The target is an OB-fold nucleic acid binding domain-containing protein from Flavobacteriaceae.

Target sequence: MEAKPEVYLNAETLISHFKNKDENFLEAEKIVSIEGTIKEINSLNNRMTILLEGGVDESACVICDMQTDQTKGLKKFKPKDTIRLKGVFKGFLKDAIFLNCVISQRKINE

Starting nanobody (VHH): QVQLQESGGGLVQPGGSLRLSCAASGTFLNTPFMGWYRQAPGKERELVASILNFGRTRYAESVEGRFTISRDNVKNTLYLQMNSLKPEDTAMYYCRDFDTDSWGQGTQVTVSS

The site spans several strands and their adjoining loops. The target's strands offer hydrophobic Leu51, Ile63, Ile97 and Leu99 alongside charged Glu29, Arg47, Asp65 and Lys90, while its loops contribute Asn45, Ser59 and the stretch from Leu93 to Asp95. Numbering is sequential along each chain and follows no antibody scheme. Every structure and outcome here is computed, and nothing is measured.

## Variant 1: Arg58Tyr

Arg58Tyr, in CDR2, is predicted to be strongly deleterious relative to the starting design, the first reference. The binder's Arg58 forms a salt bridge with target Asp95, hydrogen bonds to the backbone of target Ser59, and lies against target Leu93, Lys94 and Asp95. With tyrosine there, the complex cannot be modelled with confidence. Arginine's long, positively charged side chain probably anchors these loops in a way that a neutral ring cannot. The reference is unchanged.

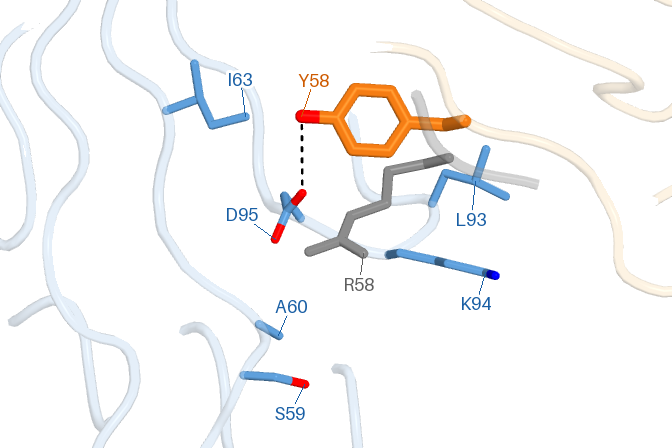
Arg58Tyr near target Ser59, Leu93, Lys94 and Asp95, with the old side chain in gray, the new one in orange and target residues in blue. Dashes in these pictures mark polar contacts in a single prediction; the description keeps to bonds found in a majority of the models.

## Variant 2: Thr31Ser+Tyr59Ser

Thr31Ser+Tyr59Ser is predicted to be beneficial. Binder position 31, in CDR1, has no consistent target contact with either side chain. In CDR2, Tyr59 only grazes target Leu93, whereas the new serine hydrogen bonds through its backbone to target Lys94. Binder Phe33 and Arg56 also gain packing against target Lys90 and Ile63, respectively, while binder Asn53 leaves target Leu44. Removing the ring may let the backbone settle against the target loop, though neither mutation is tested alone. Both enter the reference.

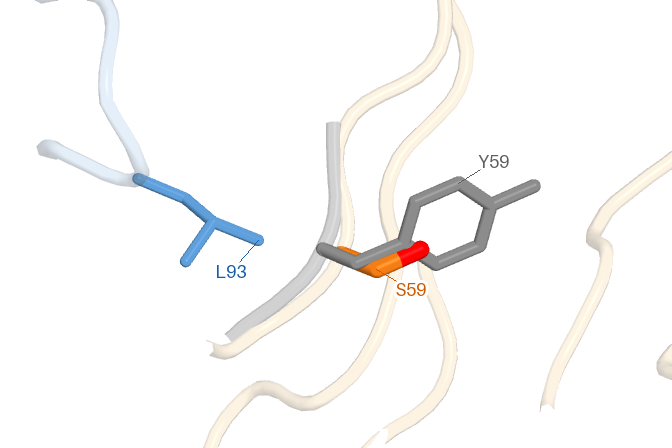
Tyr59Ser beside target Leu93.

## Variant 3: Phe98Leu

In CDR3, Phe98Leu is predicted to be strongly deleterious. Phe98 makes a backbone hydrogen bond to target Lys90, and leucine merely packs against that residue. Other packing is lost too: binder Pro32 with target Leu99, binder Phe33 with target Lys90, and binder Arg56 with target Ile63. The aromatic ring may help position both its own backbone and the neighbouring loops. Phe98 stays.

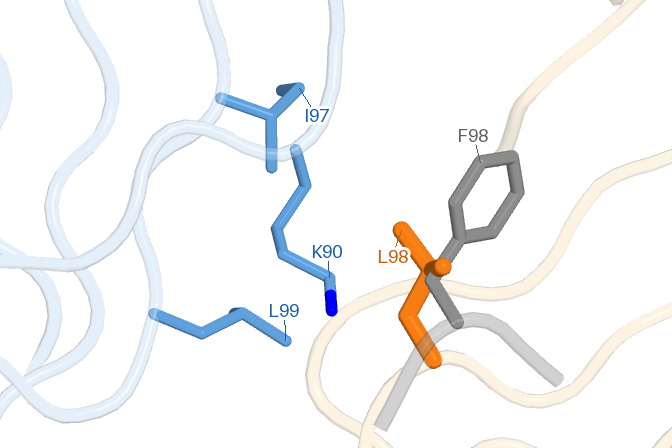
Phe98Leu with target Lys90, Ile97 and Leu99.

## Variant 4: Ser50Ala+Ser59Ala

The prediction for the CDR2 pair Ser50Ala+Ser59Ala is strongly deleterious. Binder position 50 brushes target Leu93 before and after. Ala59 loses the backbone hydrogen bond to target Lys94 and only skims that loop, while binder Pro32 and Phe33 lose packing with target Leu99 and Lys90, respectively. Alanine has the same backbone groups as serine, so the lost bond suggests a local shift, which either mutation could cause. Neither is kept.

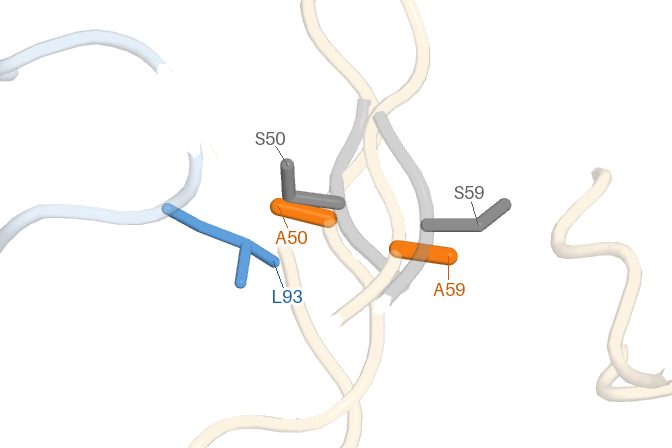
Ser50Ala and Ser59Ala near target Leu93.

## Variant 5: Phe54Tyr+Arg96Thr

Together, Phe54Tyr+Arg96Thr are predicted to be deleterious. At CDR2 position 54, either ring rests against target Asn42, Thr49 and Leu51. In CDR3, Arg96 has a marginal contact with target Glu29, and threonine has no persistent partner. The cost could come from accommodating a hydroxyl or from removing a positive charge near the glutamate, but the contacts do not settle which. The reference stands.

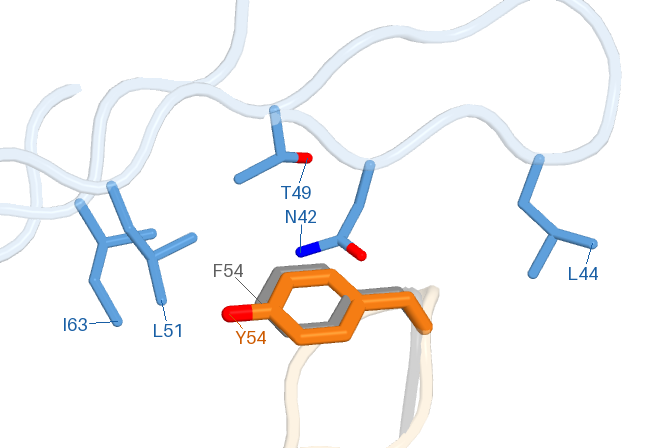
Phe54Tyr among target Asn42, Leu44, Thr49, Leu51 and Ile63.

## Variant 6: Phe33Ile

Phe33Ile, in CDR1, is predicted to be neutral. Isoleucine keeps the packing against target Ile97 but loses that against target Lys90. Elsewhere, gains such as a hydrogen bond from binder Asn30 to target Asn45 accompany lost packing at target Leu99 and Ile63. An aliphatic side chain appears sufficient to cover target Ile97. With no advantage, the mutation is not carried forward.

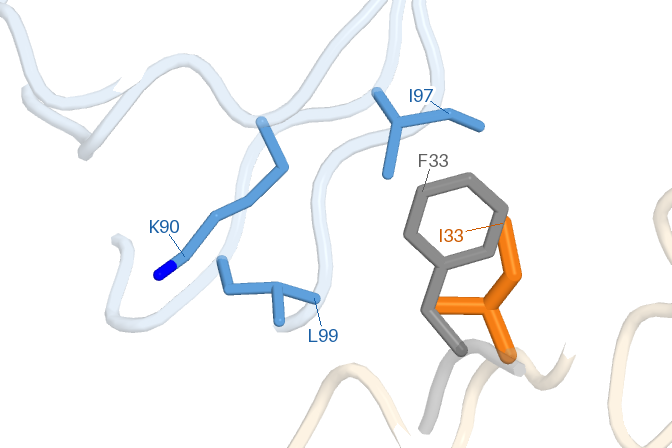
Phe33Ile facing target Lys90, Ile97 and Leu99.

## Variant 7: Asp101Asn

The CDR3 mutation Asp101Asn is predicted to be beneficial. Aspartate makes no lasting contact in the reference, while asparagine hydrogen bonds to target Glu29 and Lys90. An amide is about the size of a carboxylate but is uncharged and can both donate and accept hydrogen bonds. It plausibly suits this mixed pair of charges because it engages both without repelling the glutamate. Asn101 joins the reference.

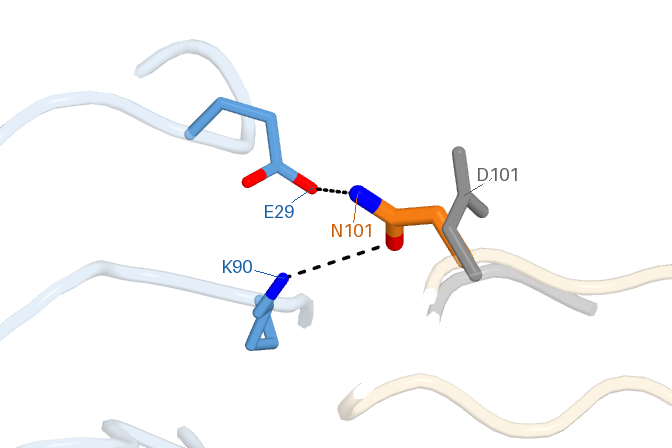
Asp101Asn with target Glu29 and Lys90.

## Variant 8: Pro32Tyr+Asn53Glu

Pro32Tyr+Asn53Glu is predicted to be strongly deleterious. In CDR1, Pro32 nestles against target Arg47, Asp65 and Leu99, of which tyrosine retains only Arg47. In CDR2, Asn53 packs against target Arg47, but glutamate just grazes target Thr49. The adjacent binder Phe54 leaves target Leu51 and Ile63 for Leu44. Added bulk and charge seem to displace the loops from the hydrophobic strand surface, with each mutation's share unresolved. Both are dropped.

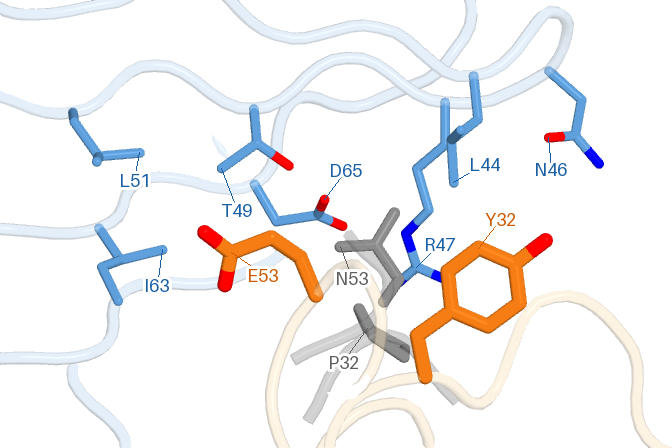
Pro32Tyr and Asn53Glu near target Leu44, Arg47, Thr49, Leu51, Ile63 and Asp65.

## Variant 9: Asn30Asp

A neutral effect is predicted for Asn30Asp in CDR1. The backbone hydrogen bond from Asn30 to target Arg47 gives way to a faint contact. No salt bridge appears, so placing an acid near an arginine does not ensure that they pair. The reference keeps Asn30.

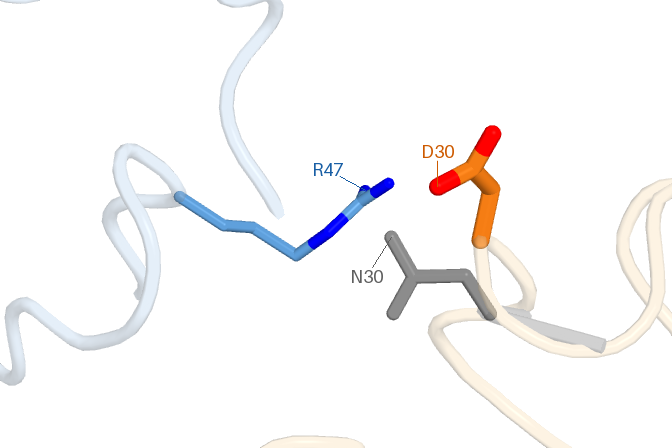
Asn30Asp beside target Arg47.

## Variant 10: Asp99Tyr

Asp99Tyr, in CDR3, is predicted to be neutral. Aspartate lightly contacts target Lys90, Leu99 and Asn100. Tyrosine packs against target Leu99, and binder Arg96 gains a salt bridge with target Glu29. These added contacts bring no net benefit, perhaps because the position is peripheral. Asp99 is retained.

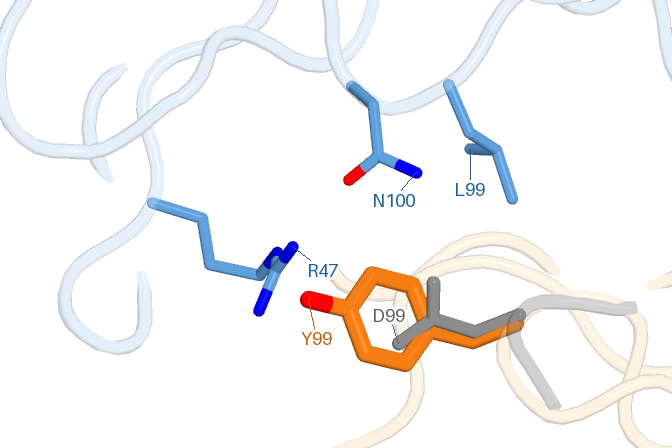
Asp99Tyr with target Arg47, Leu99 and Asn100.

## Variant 11: Asn53Glu+Asn101Lys

The combination Asn53Glu+Asn101Lys is predicted to be strongly deleterious. Binder position 53 gives up its packing against target Arg47 and places a negative charge close to target Asp65. Binder Lys101 touches target Glu29 but lacks asparagine's hydrogen bonds to target Glu29 and Lys90. Binder Pro32 also loses target Asp65 and Leu99. Both patches of the target mix positive and negative charges, which may be why neutral amides suit them better, although neither mutation is isolated. Both asparagines stay.

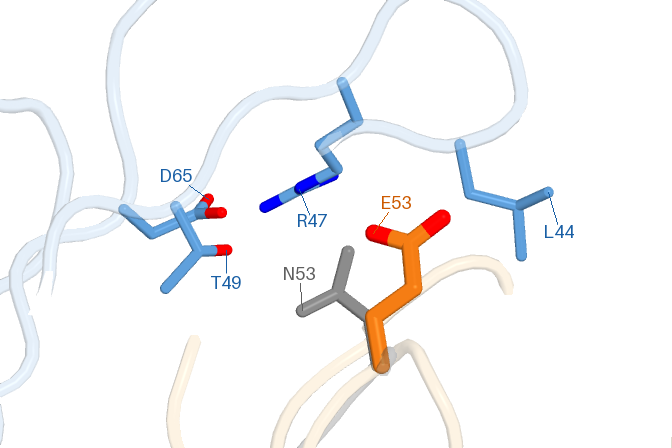
Asn53Glu among target Leu44, Arg47, Thr49 and Asp65.

## Variant 12: Ser59Val

In the binder's CDR2, Ser59Val is predicted to be neutral. Valine preserves the backbone hydrogen bond to target Lys94, and binder Arg96 gains a salt bridge to target Glu29. The serine hydroxyl therefore looks dispensable, as expected for a contact made by the main chain. The reference is unchanged.

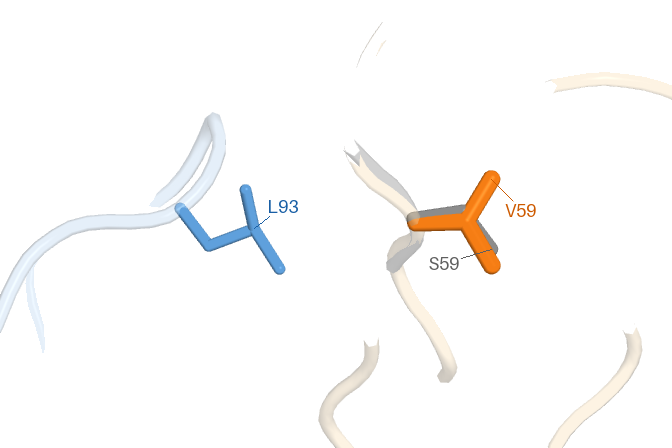
Ser59Val beside target Leu93.

## Variant 13: Ser50Gly

The prediction for Ser50Gly is neutral. Both residues at this CDR2 position scarcely reach target Leu93. Binder Asn30 and Asn53 gain hydrogen bonds to the target backbone at Asn45 and Leu44, respectively, while some packing against target Lys90 and Asp95 is lost. This hydroxyl also seems unnecessary, so the loss of a single hydroxyl is an unlikely explanation for the earlier double alanine result. Ser50 remains.

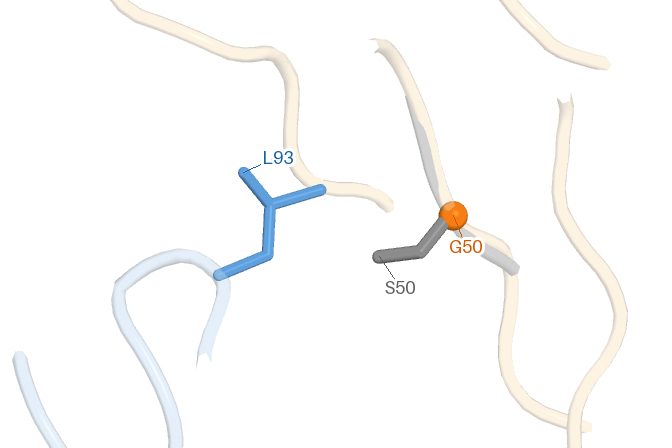
Ser50Gly near target Leu93.

## Variant 14: Ser59Ile

Ser59Ile is predicted to be neutral. As with valine, the backbone hydrogen bond to target Lys94 persists, and binder Arg96 pairs with target Glu29. The position apparently has room for a larger branched side chain but gains nothing from it. The reference keeps serine.

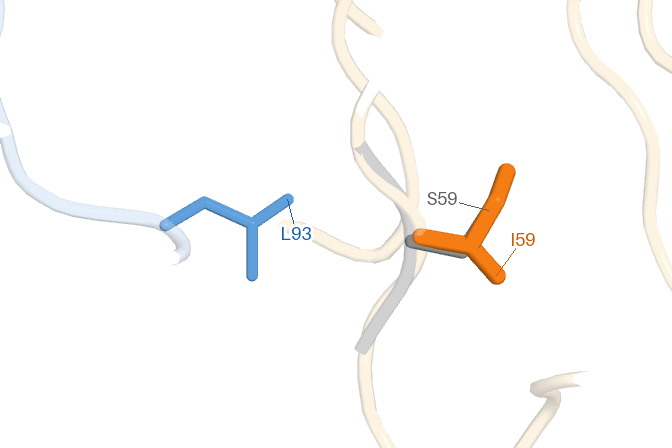
Ser59Ile next to target Leu93.

## Variant 15: Phe33Tyr

In CDR1, Phe33Tyr is predicted to be beneficial. Phenylalanine in the current reference lies against target Lys90, Ile97 and Leu99, and tyrosine keeps the two hydrophobic partners. Binder Asn30 gains a hydrogen bond to the backbone of target Asn45, and binder Arg96 forms a salt bridge with target Glu29. Both gains also occur in the neutral Ser50Gly variant, and the new hydroxyl has no evident bonding partner on the target, so the contacts do not fully explain the benefit. Tyr33 enters the reference.

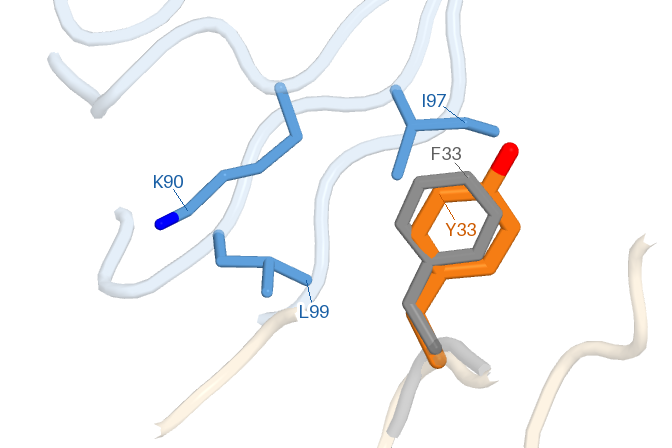
Phe33Tyr facing target Lys90, Ile97 and Leu99.

## Variant 16: Pro32Tyr

On its own, Pro32Tyr is predicted to be deleterious. Tyrosine keeps proline's packing against target Arg47, Asp65 and Leu99 and adds a hydrogen bond to target Thr49, while binder Asp99 gains a salt bridge to target Arg47. However, binder Asn30 loses its bond to target Asn45, and binder Tyr33 and Asn53 lose packing with target Leu99 and Arg47, respectively. Compact, rigid proline probably helps the surrounding residues fit, which agrees with both variants that replace it. Pro32 stays.

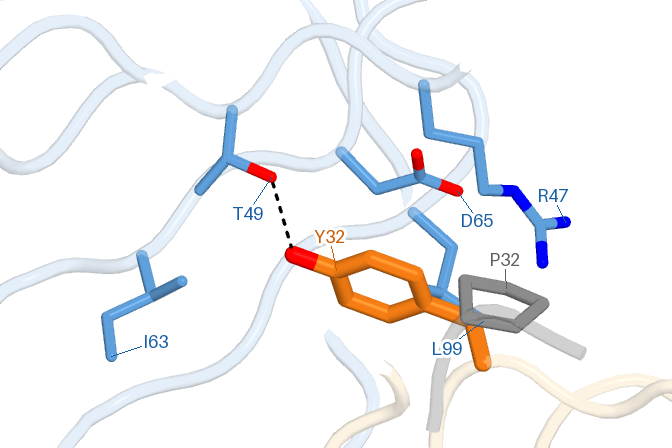
Pro32Tyr among target Arg47, Thr49, Ile63, Asp65 and Leu99.

## Variant 17: Arg56Val

The CDR2 mutation Arg56Val is predicted to be deleterious. Arg56 forms a salt bridge with target Asp95, hydrogen bonds to the backbone of target Ser59 and leans on target Ile63, whereas valine holds no stable contact. Binder Arg58 also loses its bond to target Ser59, and binder Phe54 loses target Leu51. Valine lacks both the reach and the charge of arginine, and its introduction appears to loosen the rest of the loop. It is not kept.

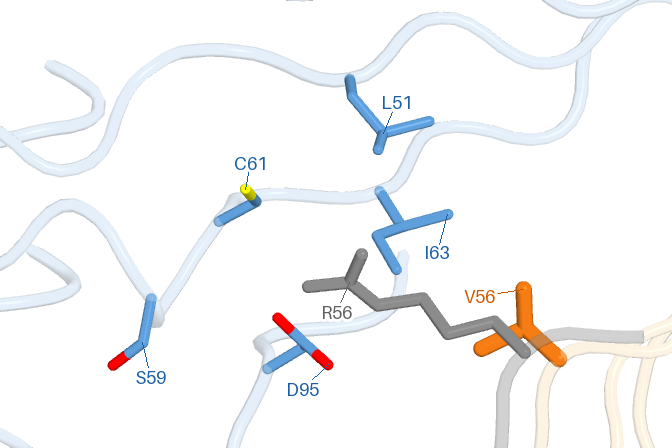
Arg56Val with target Leu51, Ser59, Cys61, Ile63 and Asp95.

## The best design and what the target favors

The best design carries Thr31Ser+Phe33Tyr+Tyr59Ser+Asp101Asn. It is predicted to be a large improvement on the start, and its interface is modelled with confidence.

Final sequence: QVQLQESGGGLVQPGGSLRLSCAASGTFLNSPYMGWYRQAPGKERELVASILNFGRTRSAESVEGRFTISRDNVKNTLYLQMNSLKPEDTAMYYCRDFDTNSWGQGTQVTVSS

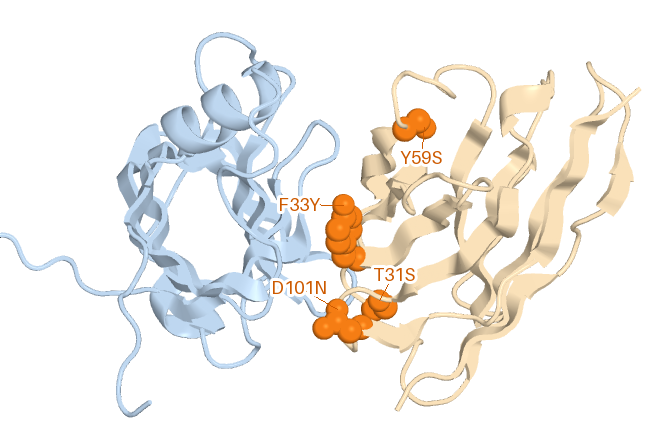
The whole final complex, with the target in pale blue, the binder in pale orange and the side chains that differ from the start as orange spheres.

The predictions favor arginines at binder positions 56 and 58, where they reach target Asp95 and the backbone of target Ser59. They also favor a residue at binder position 59 that preserves the backbone bond to target Lys94, with serine, valine and isoleucine serving about equally. Binder Leu52 and Phe54 cover the hydrophobic strands, and framework Leu47 and Glu64 meet target Leu93 and Lys94, although none of these binder residues is tested alone.

In CDR1, the modelled preference is for proline at 32 and a side chain at 33 that covers target Ile97, with tyrosine the best of those tried. In CDR3, it is for phenylalanine at 98 against target Lys90 and a neutral amide at 101 beside target Glu29 and Lys90.

The predictions argue against replacing either CDR2 arginine, putting a bulky ring at binder position 32, or exchanging Phe98 for leucine. Glutamate at 53, lysine at 101, Ser50Ala+Ser59Ala and Phe54Tyr+Arg96Thr are also disfavored in the binder, on the evidence of paired mutations only. Across this site, an added contact is not enough to predict a better design, especially when it displaces contacts made by neighbouring residues.